Minibinder variants against a BrnT family toxin

The target was a BrnT family toxin from Alphaproteobacteria.

Target sequence: MDDRFDPAKDLANQKKHKLSLAFGDRIFEDDNHLILPTIRIEDEEDRYKVVGVVGEKLFTGVFVWRDDLPRFISVRRSNKGEERAYHSAC

Starting minibinder sequence: SSELAQRLADEIGEIINAMEAFEALDPSLEEKEDAVMYYEKKFRNAIKKVYPGVSEDDLENFFGDIDGLSFSEFLRFLKYLARRLRQ

Predicted structure:
């Protein structure tokens, strides 16, 4: 089985956002993707967001780094703040 | 302000108590994931109650940042936040 992602979080993401966590890999394929830090949670690994275009739409993946690979915990459409950040970086 | 921060901490405390009571029933992983969605909604409503002028954009930004937390991670986050709000 794909052990890159927590199965419970993957199922929850599909229920909530209609996307698998594996879809997050598509976001990194945007050569202009933007990585941002996000909220620090005490006693937790630092979380990051990757914002990028897939098709015609912006998506955001929330992840932690594990062995130089992103472990997604959420994959969804970008919110307005993330879209503004993405476009400002261009 | 410290007054609004104390109000929010109190609201979060009620959510924490409910989550701990739920956890004590030894729920399944699926039940915990469903509960996270429910308690995130209660937390969003608590913020709006204490800060009725908060923008929807700010709420979306904030809740986007905590999206994907497990039950245990969300519970720890709420405890941390309540402590920070109470100083």
């Amino acid at each position: 089985m794909d052990d890159r992602f927590d199965p419970a979080k993957d199922l929850a993401n599909q229920k909530k956002h209609k996307l698998s966590l594996a879809f997050g890999d598509r976001i990194f394929e945007d050569d202009n993707h933007l990585i941002l830090p996000t909220i620090r949670i005490e006693d937790e690994e630092d979380r990051y967001k990757v914002v990028g275009v897939v098709g015609e739409k912006l998506f955001t993946g929330v992840f932690v780094w594990r062995d130089d690979l992103p472990r997604f915990i959420s994959v969804r459409r970008s919110n307005k703040g993330e879209e503004r950040a993405y476009h400002s970086a261009c | 302000s410290s007054e609004l921060a104390q109000r929010l901490a109190d609201e979060i405390g009620e959510i924490i108590n409910a989550m701990e009571a739920f956890e004590a029933l030894d729920p399944s992983l699926e039940e915990k994931e469903d509960a996270v969605m429910y308690y995130e909604k209660k937390f969003r409503n608590a913020i709006k109650k204490v800060y009725p002028g908060v923008s929807e954009d700010d709420l979306e930004n904030f809740f986007g940042d905590i999206d994907g937390l497990s039950f245990s991670e969300f519970l720890r986050f709420l405890k941390y936040l309540a402590r920070r709000l109470r100083q």

All structures and outcomes described here were predicted by a model, and none was measured in an experiment.

For F62->N, the model expected binding to fall far below that of the starting design, which served as the first parent. F62, in the binder's third helix, had rested against target I39. With a small polar amide replacing the ring, the binder could not be placed on the target with confidence. The mutant may have lost hydrophobic support for the interface, its own fold or both, and it was dropped.

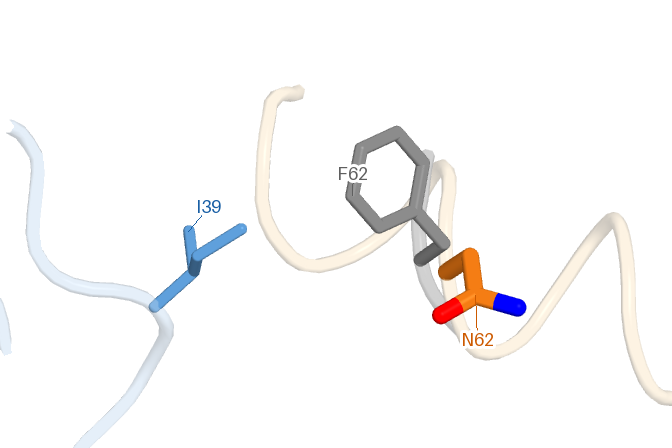
F62->N beside target I39, with the old side chain in gray, the new one in orange and target residues in blue. Dashes in these pictures mark polar contacts in a single prediction; the discussion ignores those that don't recur across predictions.

In the E30->D mutant, the binder's predicted hold on the target was essentially unchanged. E30, in the second helix, had formed a salt bridge with target K15, whereas the shorter aspartate made no lasting contact. A hydrogen bond from binder D65 to target T38 also disappeared. Neither interaction seemed to contribute much in this background, and the parent stayed.

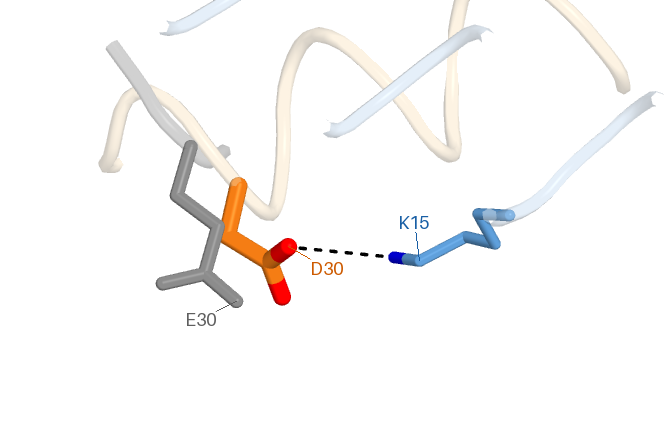
E30->D, shown with target K15.

The binder was next changed by F77->Y, with no net effect on computed binding. F77, in the fourth helix, had lain against target I41. Tyrosine kept that contact and also reached target I39, while binder F62 lost its own contact with I39. One aromatic ring may simply have taken over from another on the same hydrophobic patch. F77 was retained.

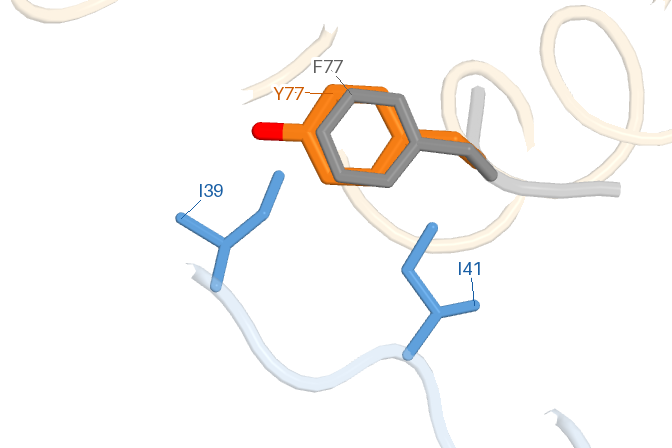
F77->Y, shown with target I39 and I41.

With Y80->R in place, predicted binding was stronger than for the parent. The tyrosine, in the fourth helix, had leaned on target E42. Arginine hydrogen-bonded to the backbone of E42 and lay against target D43, forming a salt bridge with it. A long, positive side chain plausibly suited this acidic loop better than a neutral ring. Contacts gained elsewhere may also have helped: binder E30 met target L11, binder E33 met target A12, and binder D57 paired with target R84. This mutant became the parent.

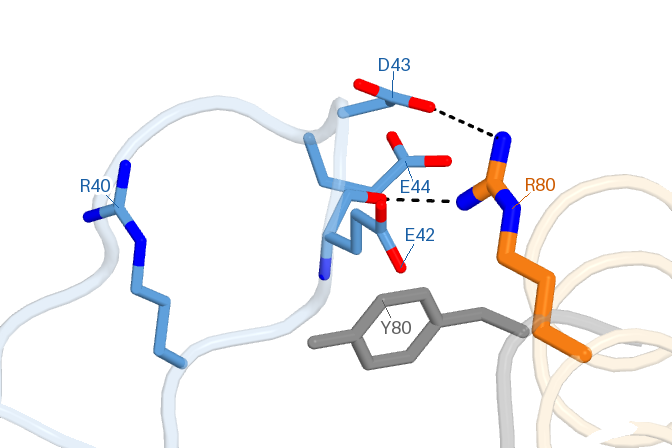
Y80->R, shown with target R40, E42, D43 and E44.

The modelled outcome for E30->W together with G68->E was a large loss of binding relative to the parent. Binder E30 had contacted target L11 and K15, and G68, in the loop after the third helix, had made a backbone hydrogen bond to target K9. The mutant gave no reliable bound structure and was discarded. Glycine permits tight turns that other residues resist, and tryptophan adds considerable bulk, so either substitution could have been responsible.

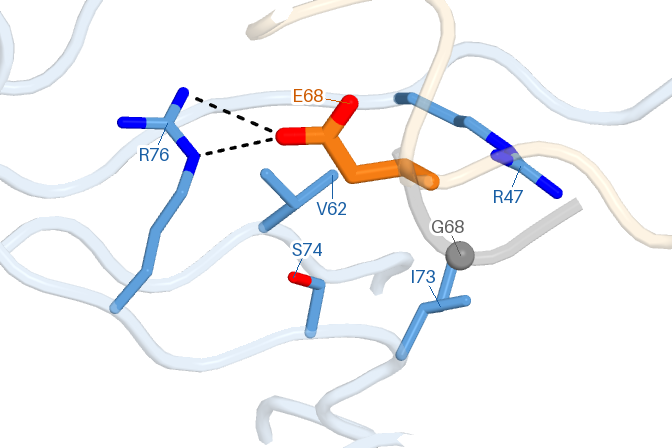
G68->E, shown with target R47, V62, I73, S74 and R76.

When L29->F and E60->S were applied, computed binding stayed flat. In the second helix, L29 had only grazed target A8, and phenylalanine made fuller contact, although binder E30 lost touch with target L11. In the third helix, serine preserved the hydrogen bond from position 60 to target N79. That bond used the binder's backbone, which probably explained its survival with a different side chain. Neither substitution was kept.

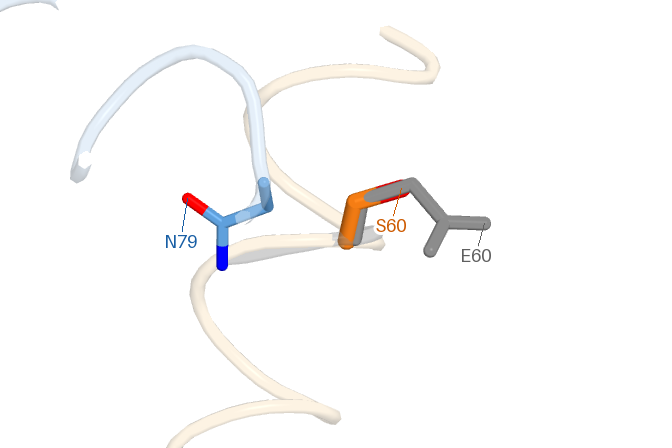
E60->S, shown with target N79.

For L69->A with R80->I, the model expected binding to hold. Binder loop residue L69 had sat against target I41 and R47, while alanine only brushed target K9 and R47. Isoleucine gave up the arginine's bonds to target E42 and D43. The salt bridges from binder D57 to target R84 and from binder E73 to target K9 went too. New contacts may have compensated, since binder E33 paired with target K9 and binder M37 met target A12. The parent was retained.

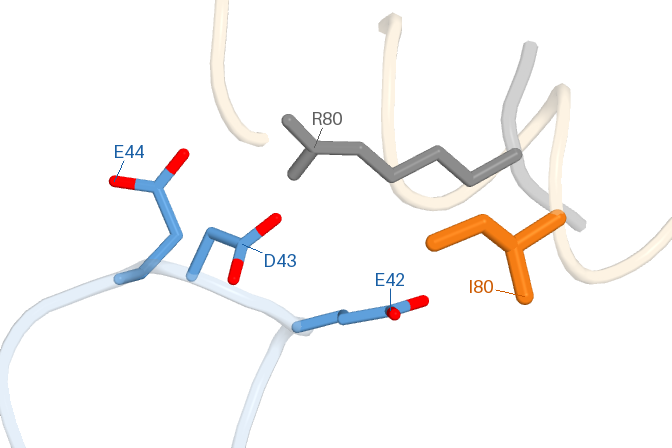
R80->I, shown with target E42, D43 and E44.

In the E40->D mutant, the modelled grip on the target was about the same as the parent's. Both acids formed a salt bridge from the binder's second helix to target K16. The flexible lysine could presumably accommodate a slightly shorter partner, and E40 stayed.

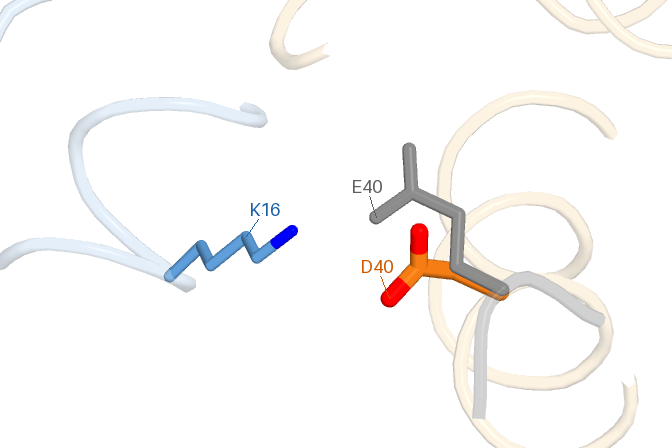
E40->D, shown with target K16.

The substitution E33->M was followed by an enhancement of predicted binding. Glutamate at this second-helix position had contacted target A8 and A12. Methionine kept both and extended to L11 and K15 on the same target helix. The alanines, the leucine and the hydrocarbon stem of the lysine offered a largely nonpolar surface, which a hydrophobic side chain probably covered more favorably than a carboxylate. Binder E30 lost its contact with target L11. M33 was carried forward alongside R80.

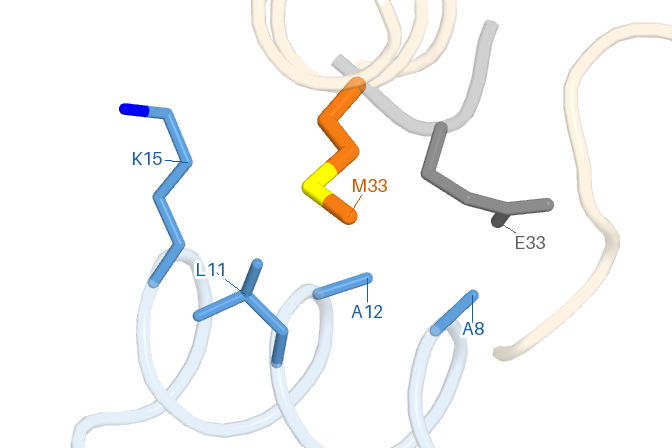
E33->M, shown with target A8, L11, A12 and K15.

With D57->W and D65->W in place, both in the third helix, expected binding was far weaker than for the parent. D57 had paired with target R84. D65 had nestled against target T38 and I39, hydrogen-bonded to the I39 backbone, bonded through its own backbone to target R47 and formed a salt bridge with target K49. No dependable complex emerged for the mutant, which was dropped. Crowding at the closely surrounded position 65 was a plausible cause, but the two substitutions were not separated.

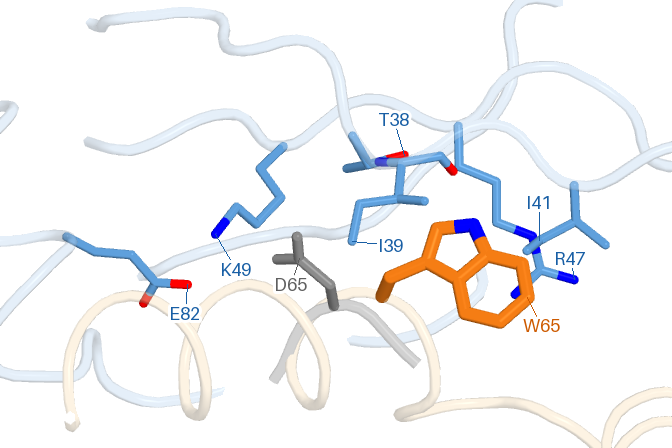
D65->W, shown with target T38, I39, I41, R47, K49 and E82.

Against the parent, the predicted binding outcome for I66->Y was a large loss. I66, at the end of the third helix, had made only glancing contact with target I39, I41 and R47. Tyrosine settled against I39, but binder F62 lost that residue, and binder D65 lost its contact with target T38 and its bond to the I39 backbone. New links from binder D57 to target K80 and from binder N61 to target G81 did not make up the difference. The larger ring appeared to displace its neighbors, and I66 was kept.

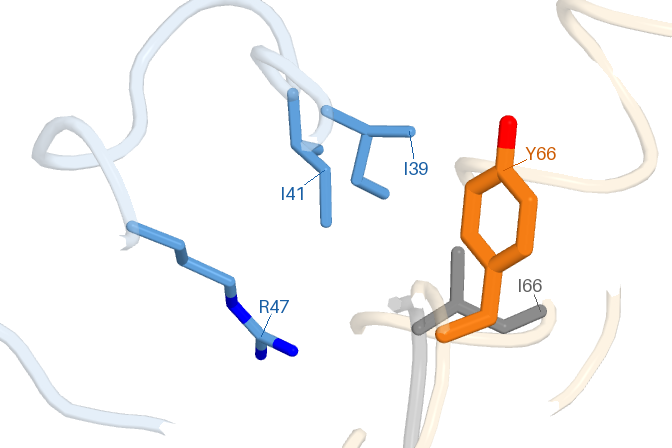
I66->Y, shown with target I39, I41 and R47.

When M33->D was applied, computed binding went down. Methionine had covered target A8, L11, A12 and K15, whereas aspartate scarcely reached A8 and A12. Together with the earlier comparison against glutamate, this suggested that the patch preferred a nonpolar side chain to an acid, which is costly to remove from water. The parent stayed.

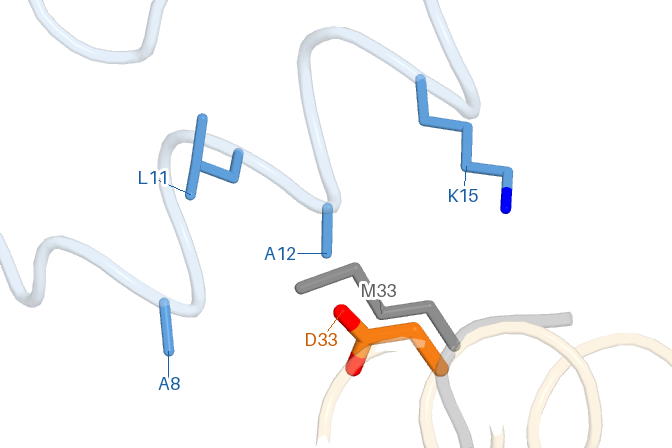
M33->D, shown with target A8, L11, A12 and K15.

For M33->I combined with E60->D, the model expected binding to rise. Isoleucine held on to target L11, A12 and K15 but no longer covered A8, and aspartate maintained the backbone hydrogen bond to target N79. The contacts alone did not explain the gain. Isoleucine has less flexibility to lose on binding than methionine, which may have helped, but neither substitution was tested alone. Both passed into the new parent.

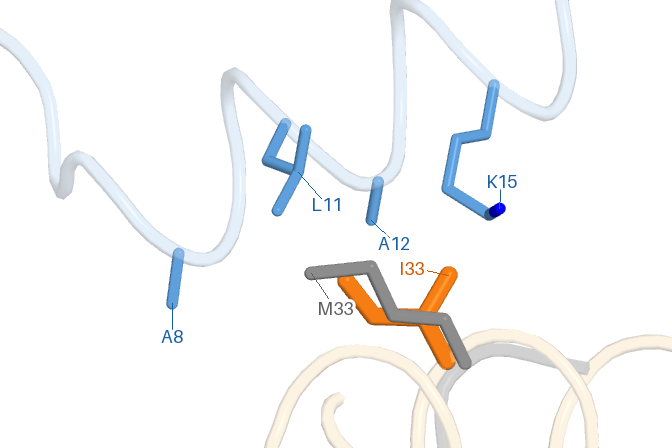
M33->I, shown with target A8, L11, A12 and K15.

In the mutant carrying L4->K and E30->N, the predicted hold on the target was largely unchanged. Position 4, in the binder's first helix, had no persistent contact with the target as either leucine or lysine. Asparagine at position 30 replaced the salt bridge to target K15 with a hydrogen bond, again suggesting that this charge pair was dispensable. Neither substitution was adopted.

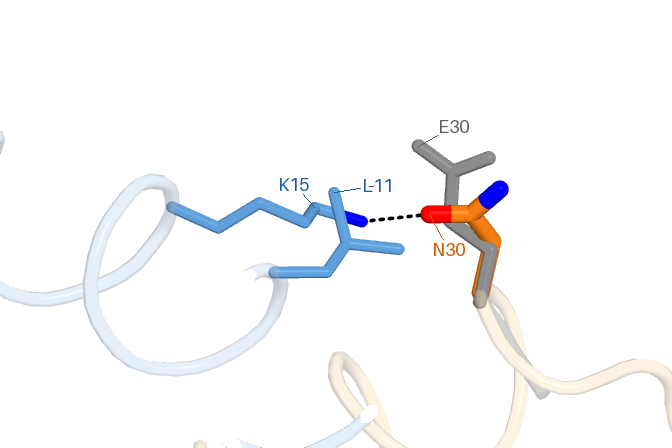
E30->N, shown with target L11 and K15.

Changing the binder by E73->Q had no net effect on modelled binding. E73, in the fourth helix, had formed a salt bridge with target K9 while sitting close to the like charge of target E44. Glutamine hydrogen-bonded to both and rested against E44. Removing the charge probably gave up an attraction and relieved a repulsion in similar measure. E73 remained in the parent.

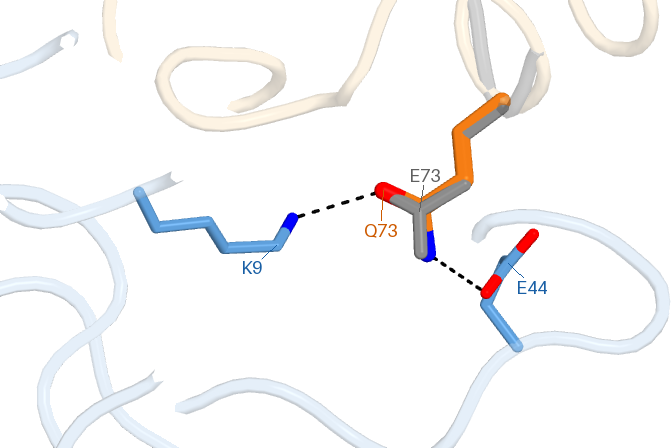
E73->Q, shown with target K9 and E44.

With K42->I and D57->E in place, predicted binding was about the same as for the parent. Binder position 42, in the second helix, did not engage the target consistently before or after. Glutamate at position 57 preserved the salt bridge to target R84 and also reached target K80, with no evident benefit to the double mutant. The pair was not carried forward.

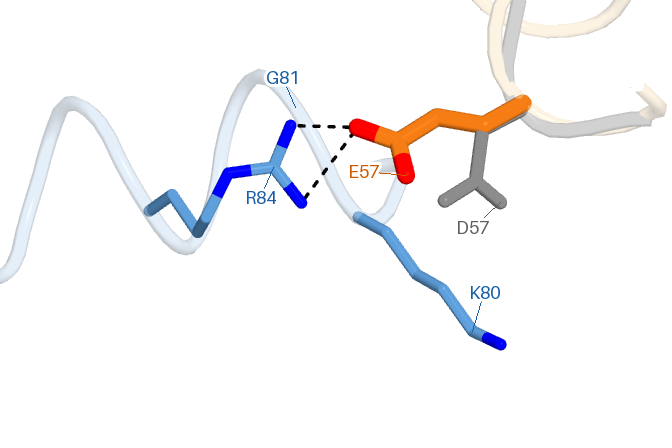
D57->E from the double mutant, shown with target K80, G81 and R84.

The computed binding outcome for E30->D, this time in the parent carrying I33, D60 and R80, was a wash. Here aspartate kept the salt bridge to target K15 that it had failed to hold in the starting background. A similar result with and without the bridge implied that little depended on it, and E30 was again retained.

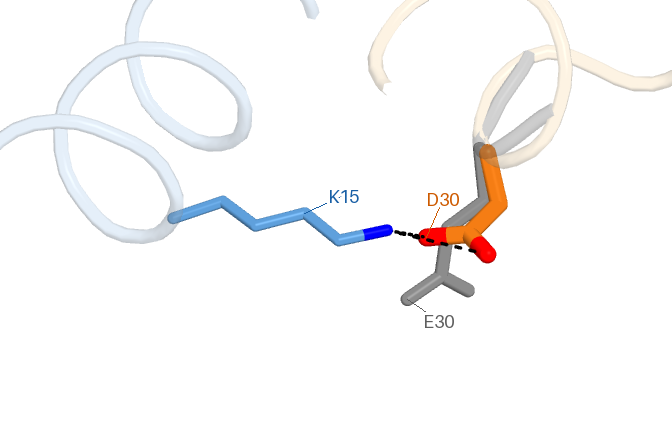
E30->D in the later parent, shown with target K15.

When D57->E was applied alone, expected binding stayed level. The longer acid still paired with target R84, while the backbone hydrogen bond from binder D60 to target N79 was lost without apparent cost. Either acid seemed an adequate partner for the arginine, and the parent was left as it was.

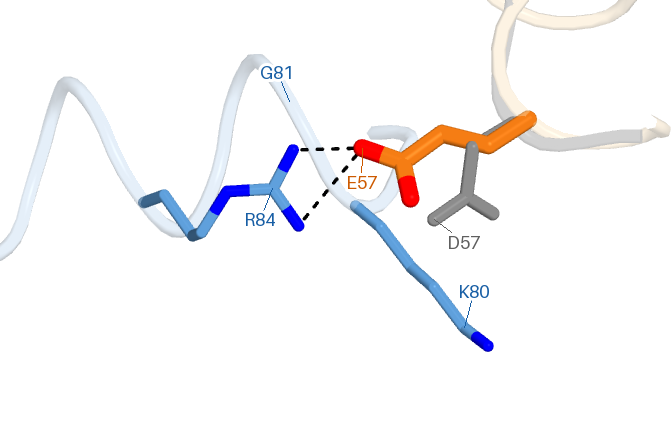
D57->E alone, shown with target K80, G81 and R84.

For D65->L, the model expected binding to fall. Leucine still touched target T38 but lost the aspartate's interactions with target I39, R47 and K49. Binder D60, F62 and L69 also let go of target N79, I39 and I41, respectively. Neither a new salt bridge from binder D67 to target R76 nor the removal of a like charge near target E82 was enough to compensate. Because leucine resembles aspartate in shape, the result pointed to a need for the carboxylate's polar bonds. D65 was kept.

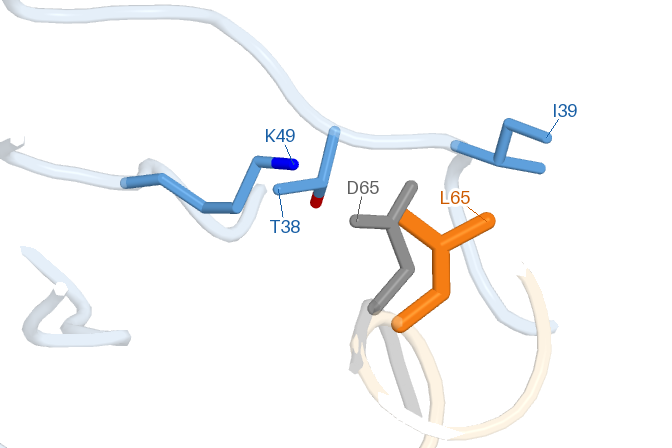
D65->L, shown with target T38, I39 and K49.

The best design overall carried E33->I, E60->D and Y80->R relative to the start. Its predicted binding was far better than that of the starting design, and its interface was modelled with confidence.

Final sequence: SSELAQRLADEIGEIINAMEAFEALDPSLEEKIDAVMYYEKKFRNAIKKVYPGVSEDDLDNFFGDIDGLSFSEFLRFLKRLARRLRQ

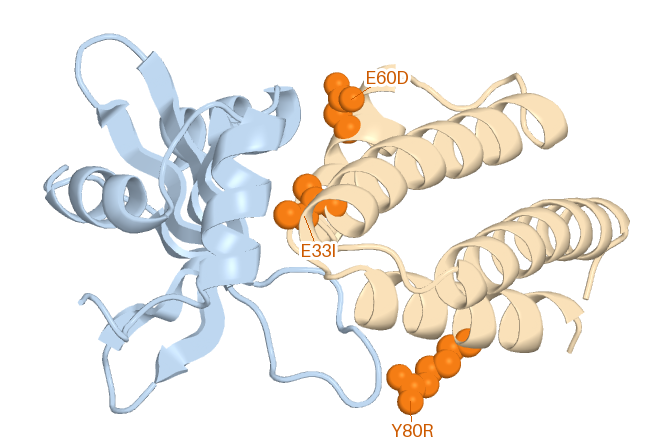
The whole final complex, with the target in pale blue, the binder in pale orange and the side chains that differ from the start as orange spheres.

The predictions favored a binder that met target I39 and I41 with closely fitted hydrophobic side chains, supplied by F62, I66, L69 and F77. Beside them, binder D65 paired with target K49 and bonded to the I39 backbone. Binder D67 engaged target K16, H17, R47 and S74, although it was never varied. The clearest predicted gains came from a nonpolar residue at binder position 33, methionine or isoleucine, facing target L11, A12 and K15, and from arginine in place of tyrosine at position 80, facing the target's acidic E42 and D43. Isoleucine at position 80 was nevertheless tolerated when paired with L69->A.

Conservative substitutions at binder positions 30, 40, 57, 73 and 77 made little predicted difference. The predictions argued against a small polar residue at 62, a large aromatic ring at 66, an acid at 33 and a hydrophobic replacement for D65. They also suggested caution with tryptophan at 30 or 57 and with replacing G68, although those substitutions were seen only in double mutants.